Client: The target is a reactive intermediate/imine deaminase from Actinomycetes. What site are we considering?

Consultant: A surface formed by neighbouring helical stretches and the loops beside them. All the structures and outcomes we discuss are computed predictions, with no experiment behind them.

Client: Here is the target: MIEEIATKNIAPLEVPLTHVVRAGDFVYLSGQIAVRADGTLVTNDFAAETRAVLDNIKAGVEAAGGTLADVSKTTVFLLNATLFEPMNVVYREYFSKPFPARSTIVAPLSNPDLRIEIEAVAYIPRNG

And the starting minibinder, 63 residues long: GFKFTEKFKKNALEVVDDTEKVLKETKDPKEQFERIKEIFKKYGLDEEYSDEEIKEYWEEFPR

A model of the two together, with the target as the first chain:
């Protein structure tokens, strides 16, 4: 029913989640955080943190055979509302029209050193 | 909460980068706030934000 997509360019985690799963034509990405593929945490530079998160989203969609243009929905978790417009500036570097549907919410993250997390859904039909 | 003008949006990454440097370079809250006001002045944002609004930005900005 669901299928795990192997991700070579996203740091592996030892927690009960899968970075990328496919369910039919839809691909679901776990919330991505500011960690580079080599496991290095990106901190103290919000633009770089946001780019690291979006690079992970890109890597996940590409592992499933798609591109960022196939992302249909994102949910953005920000530590604070002051980061909303800075996030948008970086976000526009990765997405163009038509933009994914998006929810943006302010909430503490599970790791207190993090300020942004993004989960995504992509539409990548298997039978073109 | 803090509201974004079009001029802020145009300079958002630069304002955040400069804010982060201030918070890293000094722990004195009075010095931090004065330097945040200088950041806003640098980008012409002091024309659109009162000192109280700049204080709100500074107080809300995550450390």
């Amino acid at each position: 029913m669901i299928e795990e997509i192997a991700t070579k360019n996203i740091a592996p985690l030892e927690v009960p989640l899968t970075h990328v799963v496919r369910a039919g034509d839809f691909v679901y990405l776990s919330g991505q955080i500011a960690v580079r593929a080599d496991g290095t945490l990106v901190t103290n530079d919000f633009a770089a943190e946001t780019r690291a998160v979006l690079d992970n989203i890109k890597a996940g969609v590409e592992a499933a055979g798609g591109t960022l243009a196939d992302v249909s929905k994102t949910t953005v978790f920000l530590l604070n509302a002051t980061l909303f417009e800075p996030m948008n500036v970086v976000y526009r570097e990765y997405f163009s029209k038509p933009f994914p549907a998006r929810s943006t919410i302010v909430a503490p993250l599970s790791n207190p050193d993090l300020r942004i997390e993004i989960e995504a859904v992509a539409y990548i039909p298997r039978n073109g | 909460g803090f509201k974004f003008t079009e001029k802020f949006k145009k300079n958002a990454l630069e304002v955040v980068d400069d804010t982060e440097k201030v918070l890293k370079e000094t722990k004195d809250p009075k010095e931090q706030f004065e330097r945040i006001k200088e950041i806003f002045k640098k980008y012409g944002l002091d024309e659109e934000y009162s000192d109280e609004e700049i204080k709100e930005y500074w107080e809300e900005f995550p450390r």

The first swap in the binder is E60→L. If built, would it beat the starting design at binding?

Consultant: Probably not; it is predicted to fall short. Neither design has a reliable placement on the target, so contacts cannot say why. The start remains the template, meaning the best design so far, on which each round builds.

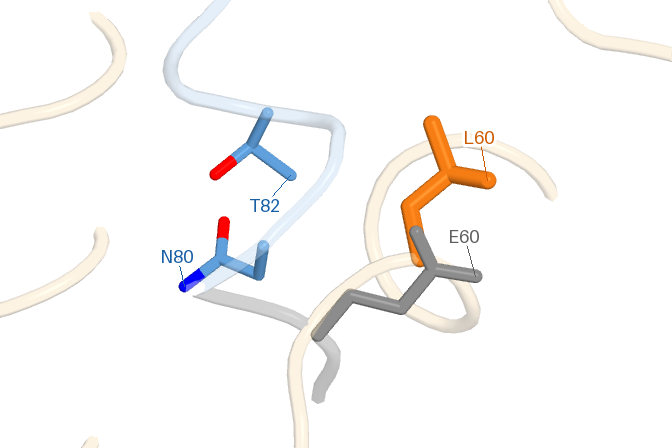
E60→L near target N80 and T82, with the old side chain gray, the new one orange and target residues blue. Dashes in these pictures mark polar contacts in a single prediction; the text counts only contacts that most of the models share.

Client: True or false: with V16→F/E20→F/Y57→H, predicted binding falls below the template's.

Consultant: True, it is expected to bind less well. Its position is still uncertain, and none of the three swaps can be singled out.

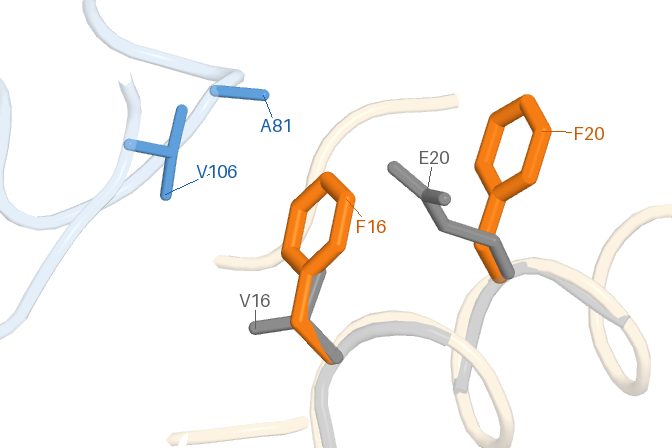
V16→F/E20→F with target A81 and V106, the old binder laid onto the new pose.

Client: How does P62→K fare?

Consultant: Far better in the prediction, and it becomes the template. The binder now takes a definite position, although K62 makes no lasting contact with the target. Proline lacks the amide hydrogen used in helical hydrogen bonds, so replacing it may steady the end of the binder's third helix.

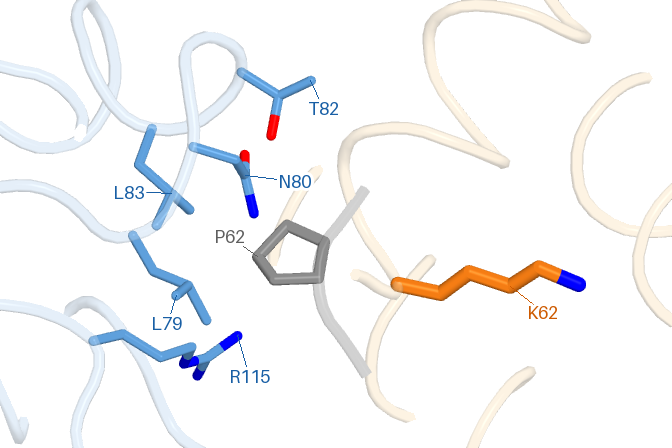
P62→K with target L79, N80, T82, L83 and R115.

Client: Tag K30→E/I36→F/E60→Q as better, worse or tie.

Consultant: Worse, as modelled. Binder positions 30 and 36, in the second helix, engage the target neither before nor after. Q60 keeps its backbone hydrogen bond to target N80 and still lies against T82, but loses the packing with N80 and the bond to A81's backbone. Binder F61 also loses its backbone bond to target N80. The cause is not isolated.

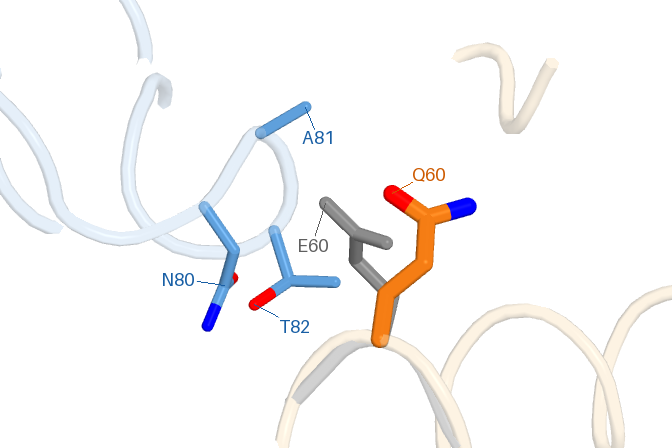
E60→Q with target N80, A81 and T82.

Client: Assuming F4→M were built, would it beat the template?

Consultant: Probably not; it is predicted to fall far short. F4, in a binder loop, rests against target T82, F84 and E85. With methionine, the whole binder loses its reliable placement, suggesting that a flexible hydrophobic chain cannot stand in for the flat ring.

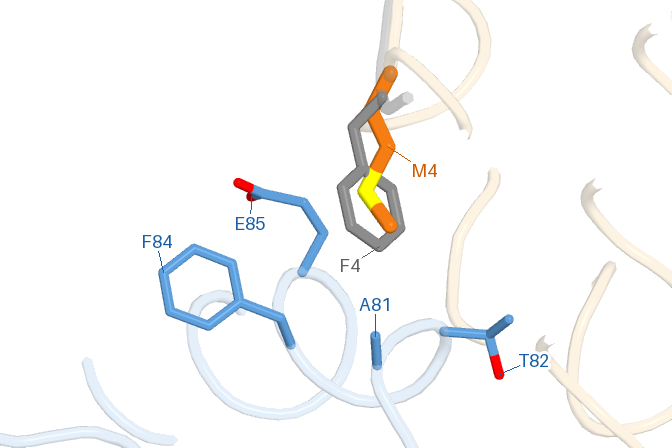
F4→M with target A81, T82, F84 and E85.

Client: True or false: K3→R/V15→I/K24→R weakens predicted binding.

Consultant: False; it is expected to bind better, and all three swaps join the template. Binder positions 3 and 15 make no consistent contact, and position 24 only grazes target N44 with either side chain. The contacts leave this gain unexplained.

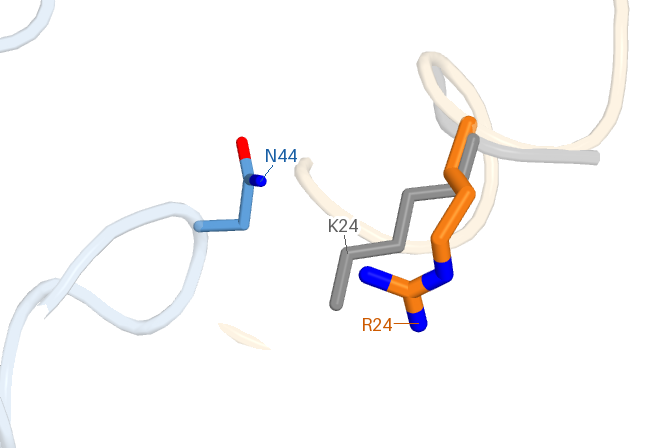
K24→R with target N44.

Client: Briefly, how does E20→D/Y57→E/E60→K compare with the template?

Consultant: It fares far worse in the prediction. Binder D20 retains the salt bridge to target R115 and the hydrogen bond to F46's backbone, and binder E57 still meets target T82. But K60 gives up all of E60's contacts with target N80, A81 and T82, and binder F61 loses its backbone bond to N80. Loosening that patch may be costly, though the swaps are not separated.

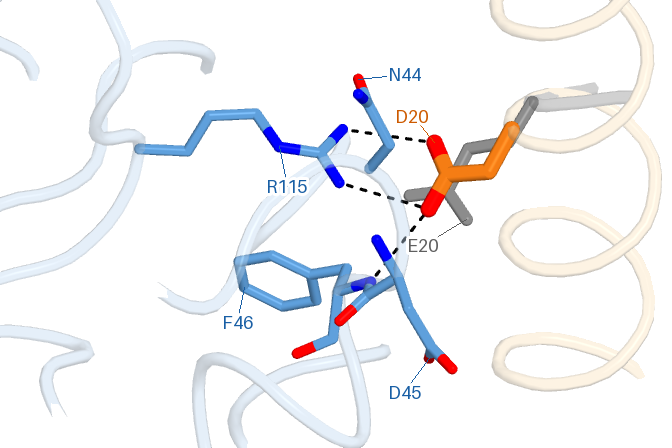
E20→D with target N44, D45, F46 and R115.

Client: Better, worse or tie for V16→A/D17→K/F40→Y?

Consultant: Worse, by prediction. In the binder's first helix, V16 sits against target P86, which the smaller alanine hardly reaches. K17 removes a negative charge near target D45, and binder position 40 stays off the interface. Lost hydrophobic packing may outweigh any electrostatic relief.

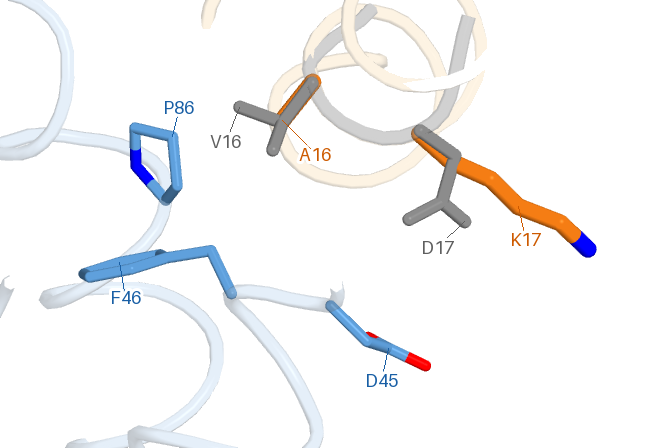
V16→A/D17→K with target D45, F46 and P86.

Client: Would a binder made with F4→K outdo the template?

Consultant: Probably not; its computed binding is far poorer. Lysine hydrogen-bonds to the backbone of target A81 and still lies against E85, but the ring's contacts with T82 and F84 vanish. Binder F61 also leaves target L83. A new polar bond apparently cannot repay that packing.

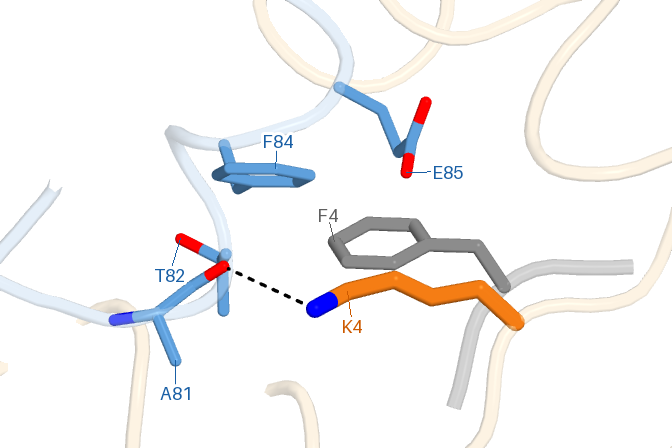
F4→K with target A81, T82, F84 and E85.

Client: True or false: with D17→K alone, the binder is expected to bind less well.

Consultant: False; predicted binding improves, and K17 enters the template. Binder D17 sits near target D45, like charge against like. Lysine forms no lasting contact, so relief of repulsion is the likely benefit. The earlier setback with this swap therefore points to V16→A, F40→Y or both.

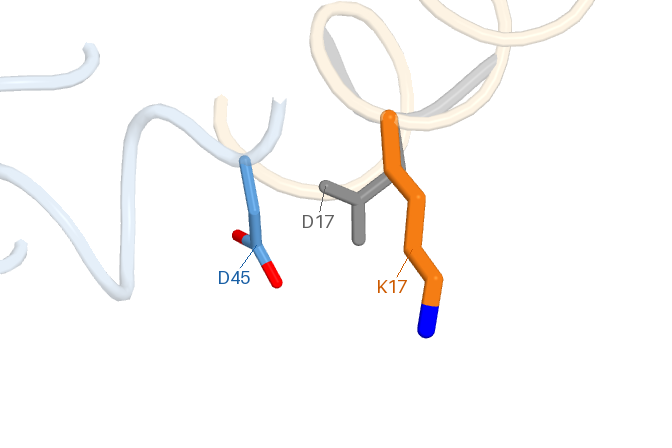
D17→K with target D45.

Client: How does K30→E fare on its own?

Consultant: About equally, as modelled, so the template keeps K30. Neither side chain engages the target, which may be why reversing the charge matters so little here.

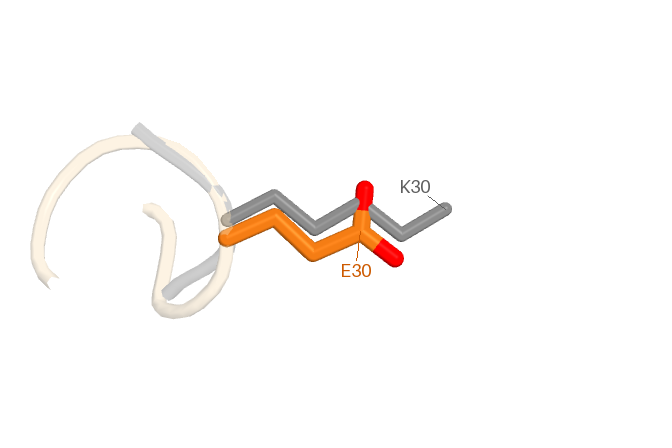
K30→E, with no target residue close enough to be drawn.

Client: Which tag fits F4→M/V16→A/Y57→H: better, worse or tie?

Consultant: Worse, by a large predicted margin. In the template, these three residues cover target T82, F84, E85 and P86; the variant cannot be placed with confidence. F4→M alone has that effect on an earlier template, so it may be sufficient here too.

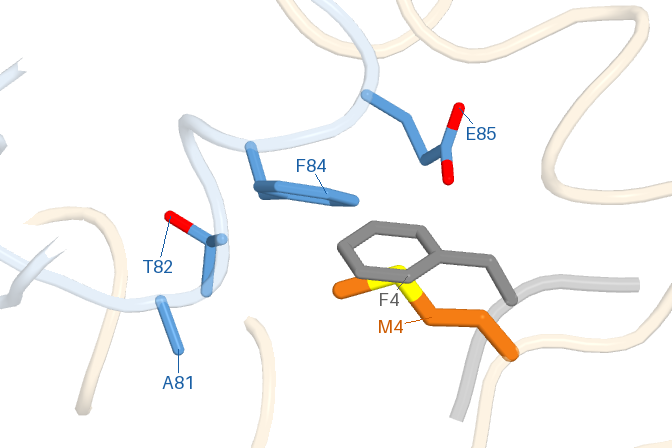
F4→M with target A81, T82, F84 and E85.

Client: If E60→Q were built alone, would it beat the template?

Consultant: Probably not; they are predicted to be even, and the template stands. Glutamine preserves the packing against target N80 and T82 and the backbone bond to N80. The bond to target A81 goes, as do binder F61's contacts with N80 and T82, while binder F2 gains contact with A81. The negative charge at position 60 seems dispensable.

With K30→E also neutral, I36→F becomes the suspect in the round combining all three, though the template differs.

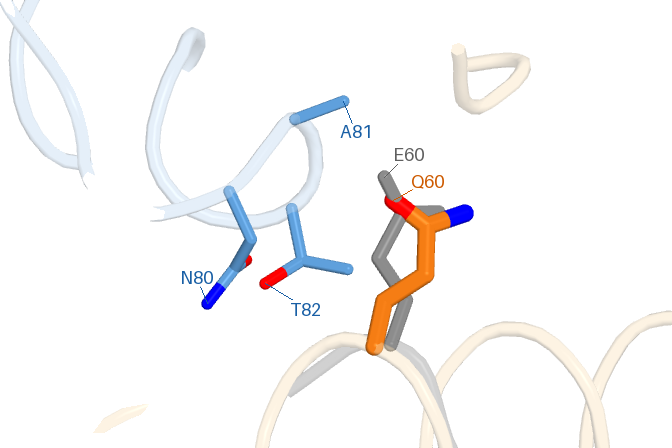
E60→Q with target N80, A81 and T82.

Client: True or false: T19→A/W58→Y/E60→Q lowers predicted binding.

Consultant: False; it is expected to bind better, and all three swaps carry forward. Q60 again holds target N80 and T82, while binder positions 19 and 58 have no steady partner on the target. Since E60→Q alone ties, T19→A or W58→Y probably contributes, perhaps through the binder's own fold. The contacts do not show how.

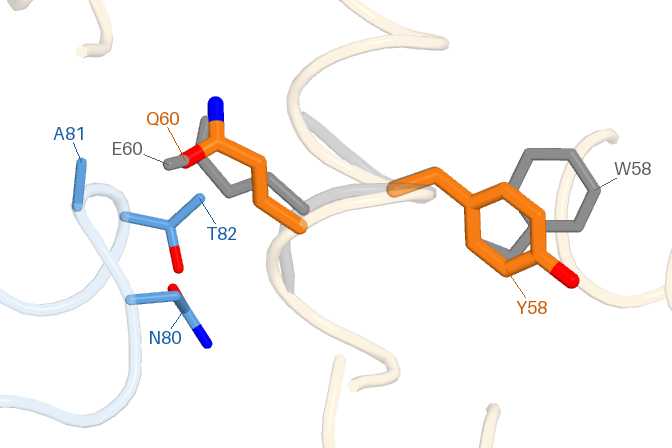
W58→Y/E60→Q with target N80, A81 and T82.

Client: In short, how does E20→D fare by itself?

Consultant: About equally in the prediction, so E20 stays. The shorter acid keeps the salt bridge to target R115 and the bond to F46's backbone. It avoids the like charges of target D45 and E49 and leans on N44 instead of D45 and R115, while binder L13 loses target A47. These changes may cancel. That shifts suspicion for the earlier large drop toward Y57→E or E60→K.

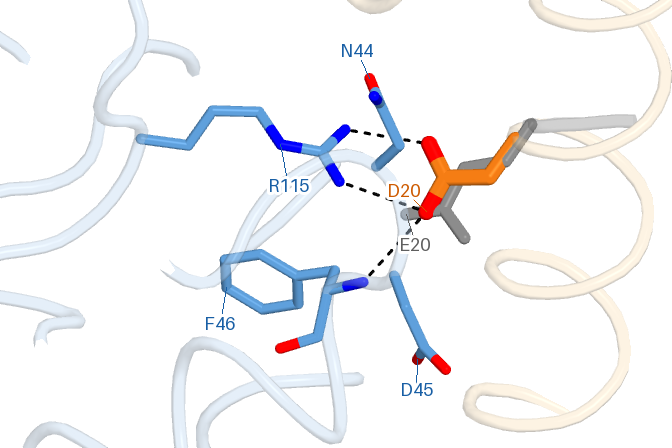
E20→D with target N44, D45, F46 and R115.

Client: Tag F4→V: better, worse or tie.

Consultant: Worse, as computed. Valine reaches target E85 but not T82 or F84, and binder F8 now meets E85 too. The drop is smaller than with methionine or lysine on earlier templates, so length alone is an unlikely explanation. None of the three reproduces the ring's contacts.

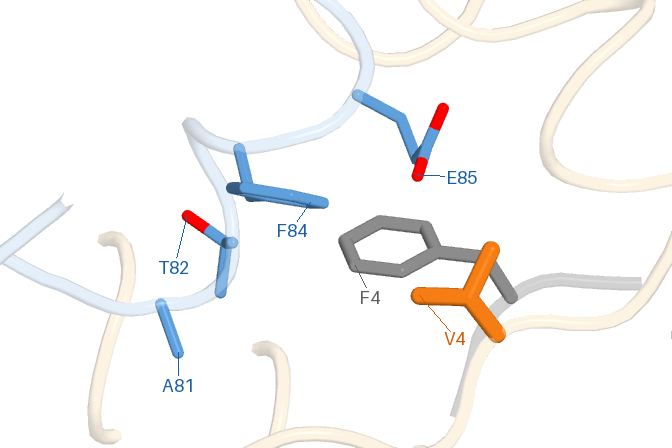
F4→V with target A81, T82, F84 and E85.

Client: Assuming G1→Q/Q60→A/F61→Y were built, would it bind better than the template?

Consultant: Probably not; it is expected to fall far short. Binder position 1 loses a faint contact with target A81. A60 keeps its backbone bond to target N80 but no longer packs against N80 or T82. Y61 stays on target T82 and L83 and adds hydrogen bonds to N80 and R115. Lost packing at position 60 may outweigh those bonds, but any of the swaps could contribute.

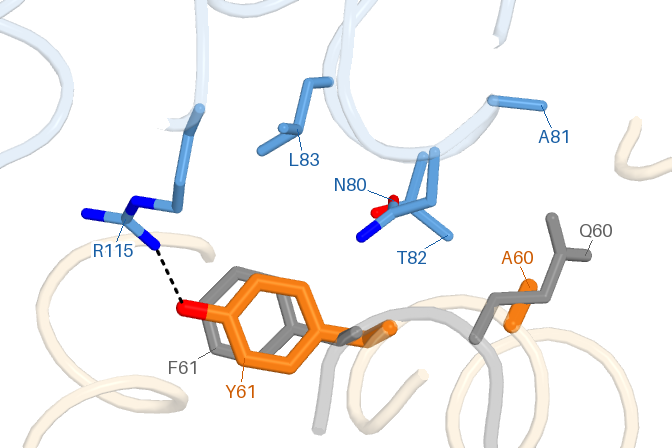
Q60→A/F61→Y with target N80, A81, T82, L83 and R115.

Client: True or false: with A12→L, predicted binding drops below the template's.

Consultant: True, it is modelled to bind far less well. A12, in the binder's first helix, fits against target E85 and P86. Leucine also reaches target V89, and binder K9 gains a salt bridge to E85, but binder F4 trades target F84 for P86. The added bulk plausibly pushes the ring out of its preferred seat.

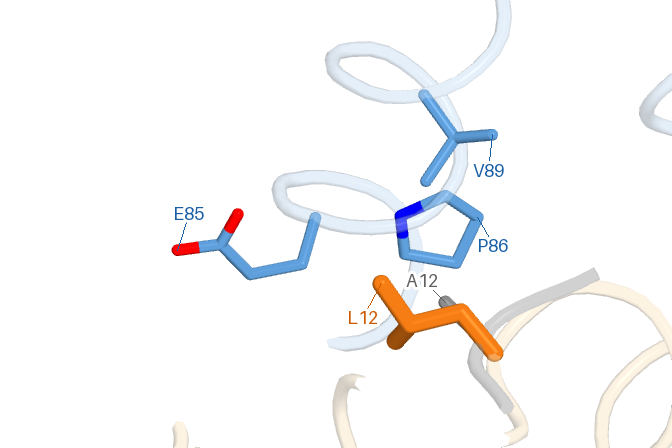
A12→L with target E85, P86 and V89.

Client: Which design comes out best overall?

Consultant: The one carrying K3→R/V15→I/D17→K/T19→A/K24→R/W58→Y/E60→Q/P62→K. It is predicted to bind far better than the start, with a confidently modelled interface.

Its sequence is: GFRFTEKFKKNALEIVKDAEKVLRETKDPKEQFERIKEIFKKYGLDEEYSDEEIKEYYEQFKR

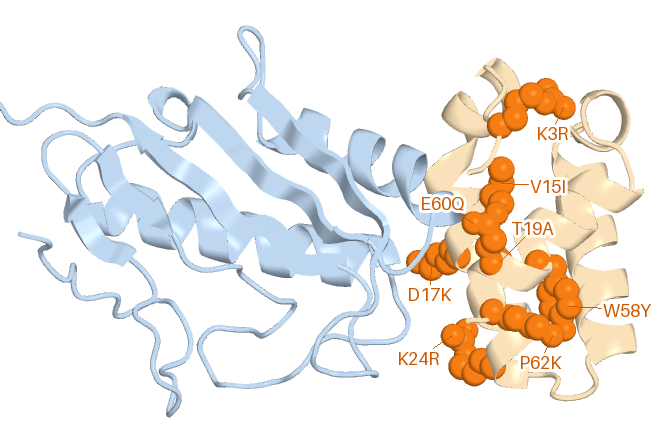
The final complex, with the target pale blue, the binder pale orange and side chains that differ from the start as orange spheres.

Client: What does this target want from a binder?

Consultant: The predictions favor phenylalanine at binder position 4, against target T82, F84 and E85. Along the first helix, they favor a small alanine at 12 and an acid of either length at 20, to meet target R115 and the backbone of F46. Hydrophobic binder residues L13 and V16 cover target P86, with L13 also reaching A47, V89 and V90, while binder K9 lies against target E85. None of those three is varied alone.

In the third helix, glutamate or glutamine at 60 suits target N80 and T82. The binder's aromatic Y57 and F61 also rest on T82, and F61 reaches target L83. Lysine is strongly preferred to proline at binder position 62, despite making no steady contact.

The predictions argue against replacing the ring at binder position 4, adding bulk at 12, or leaving an acid at 17 beside target D45. More tentatively, since the evidence comes from combined swaps, they discourage alanine at 16 and alanine or lysine at 60.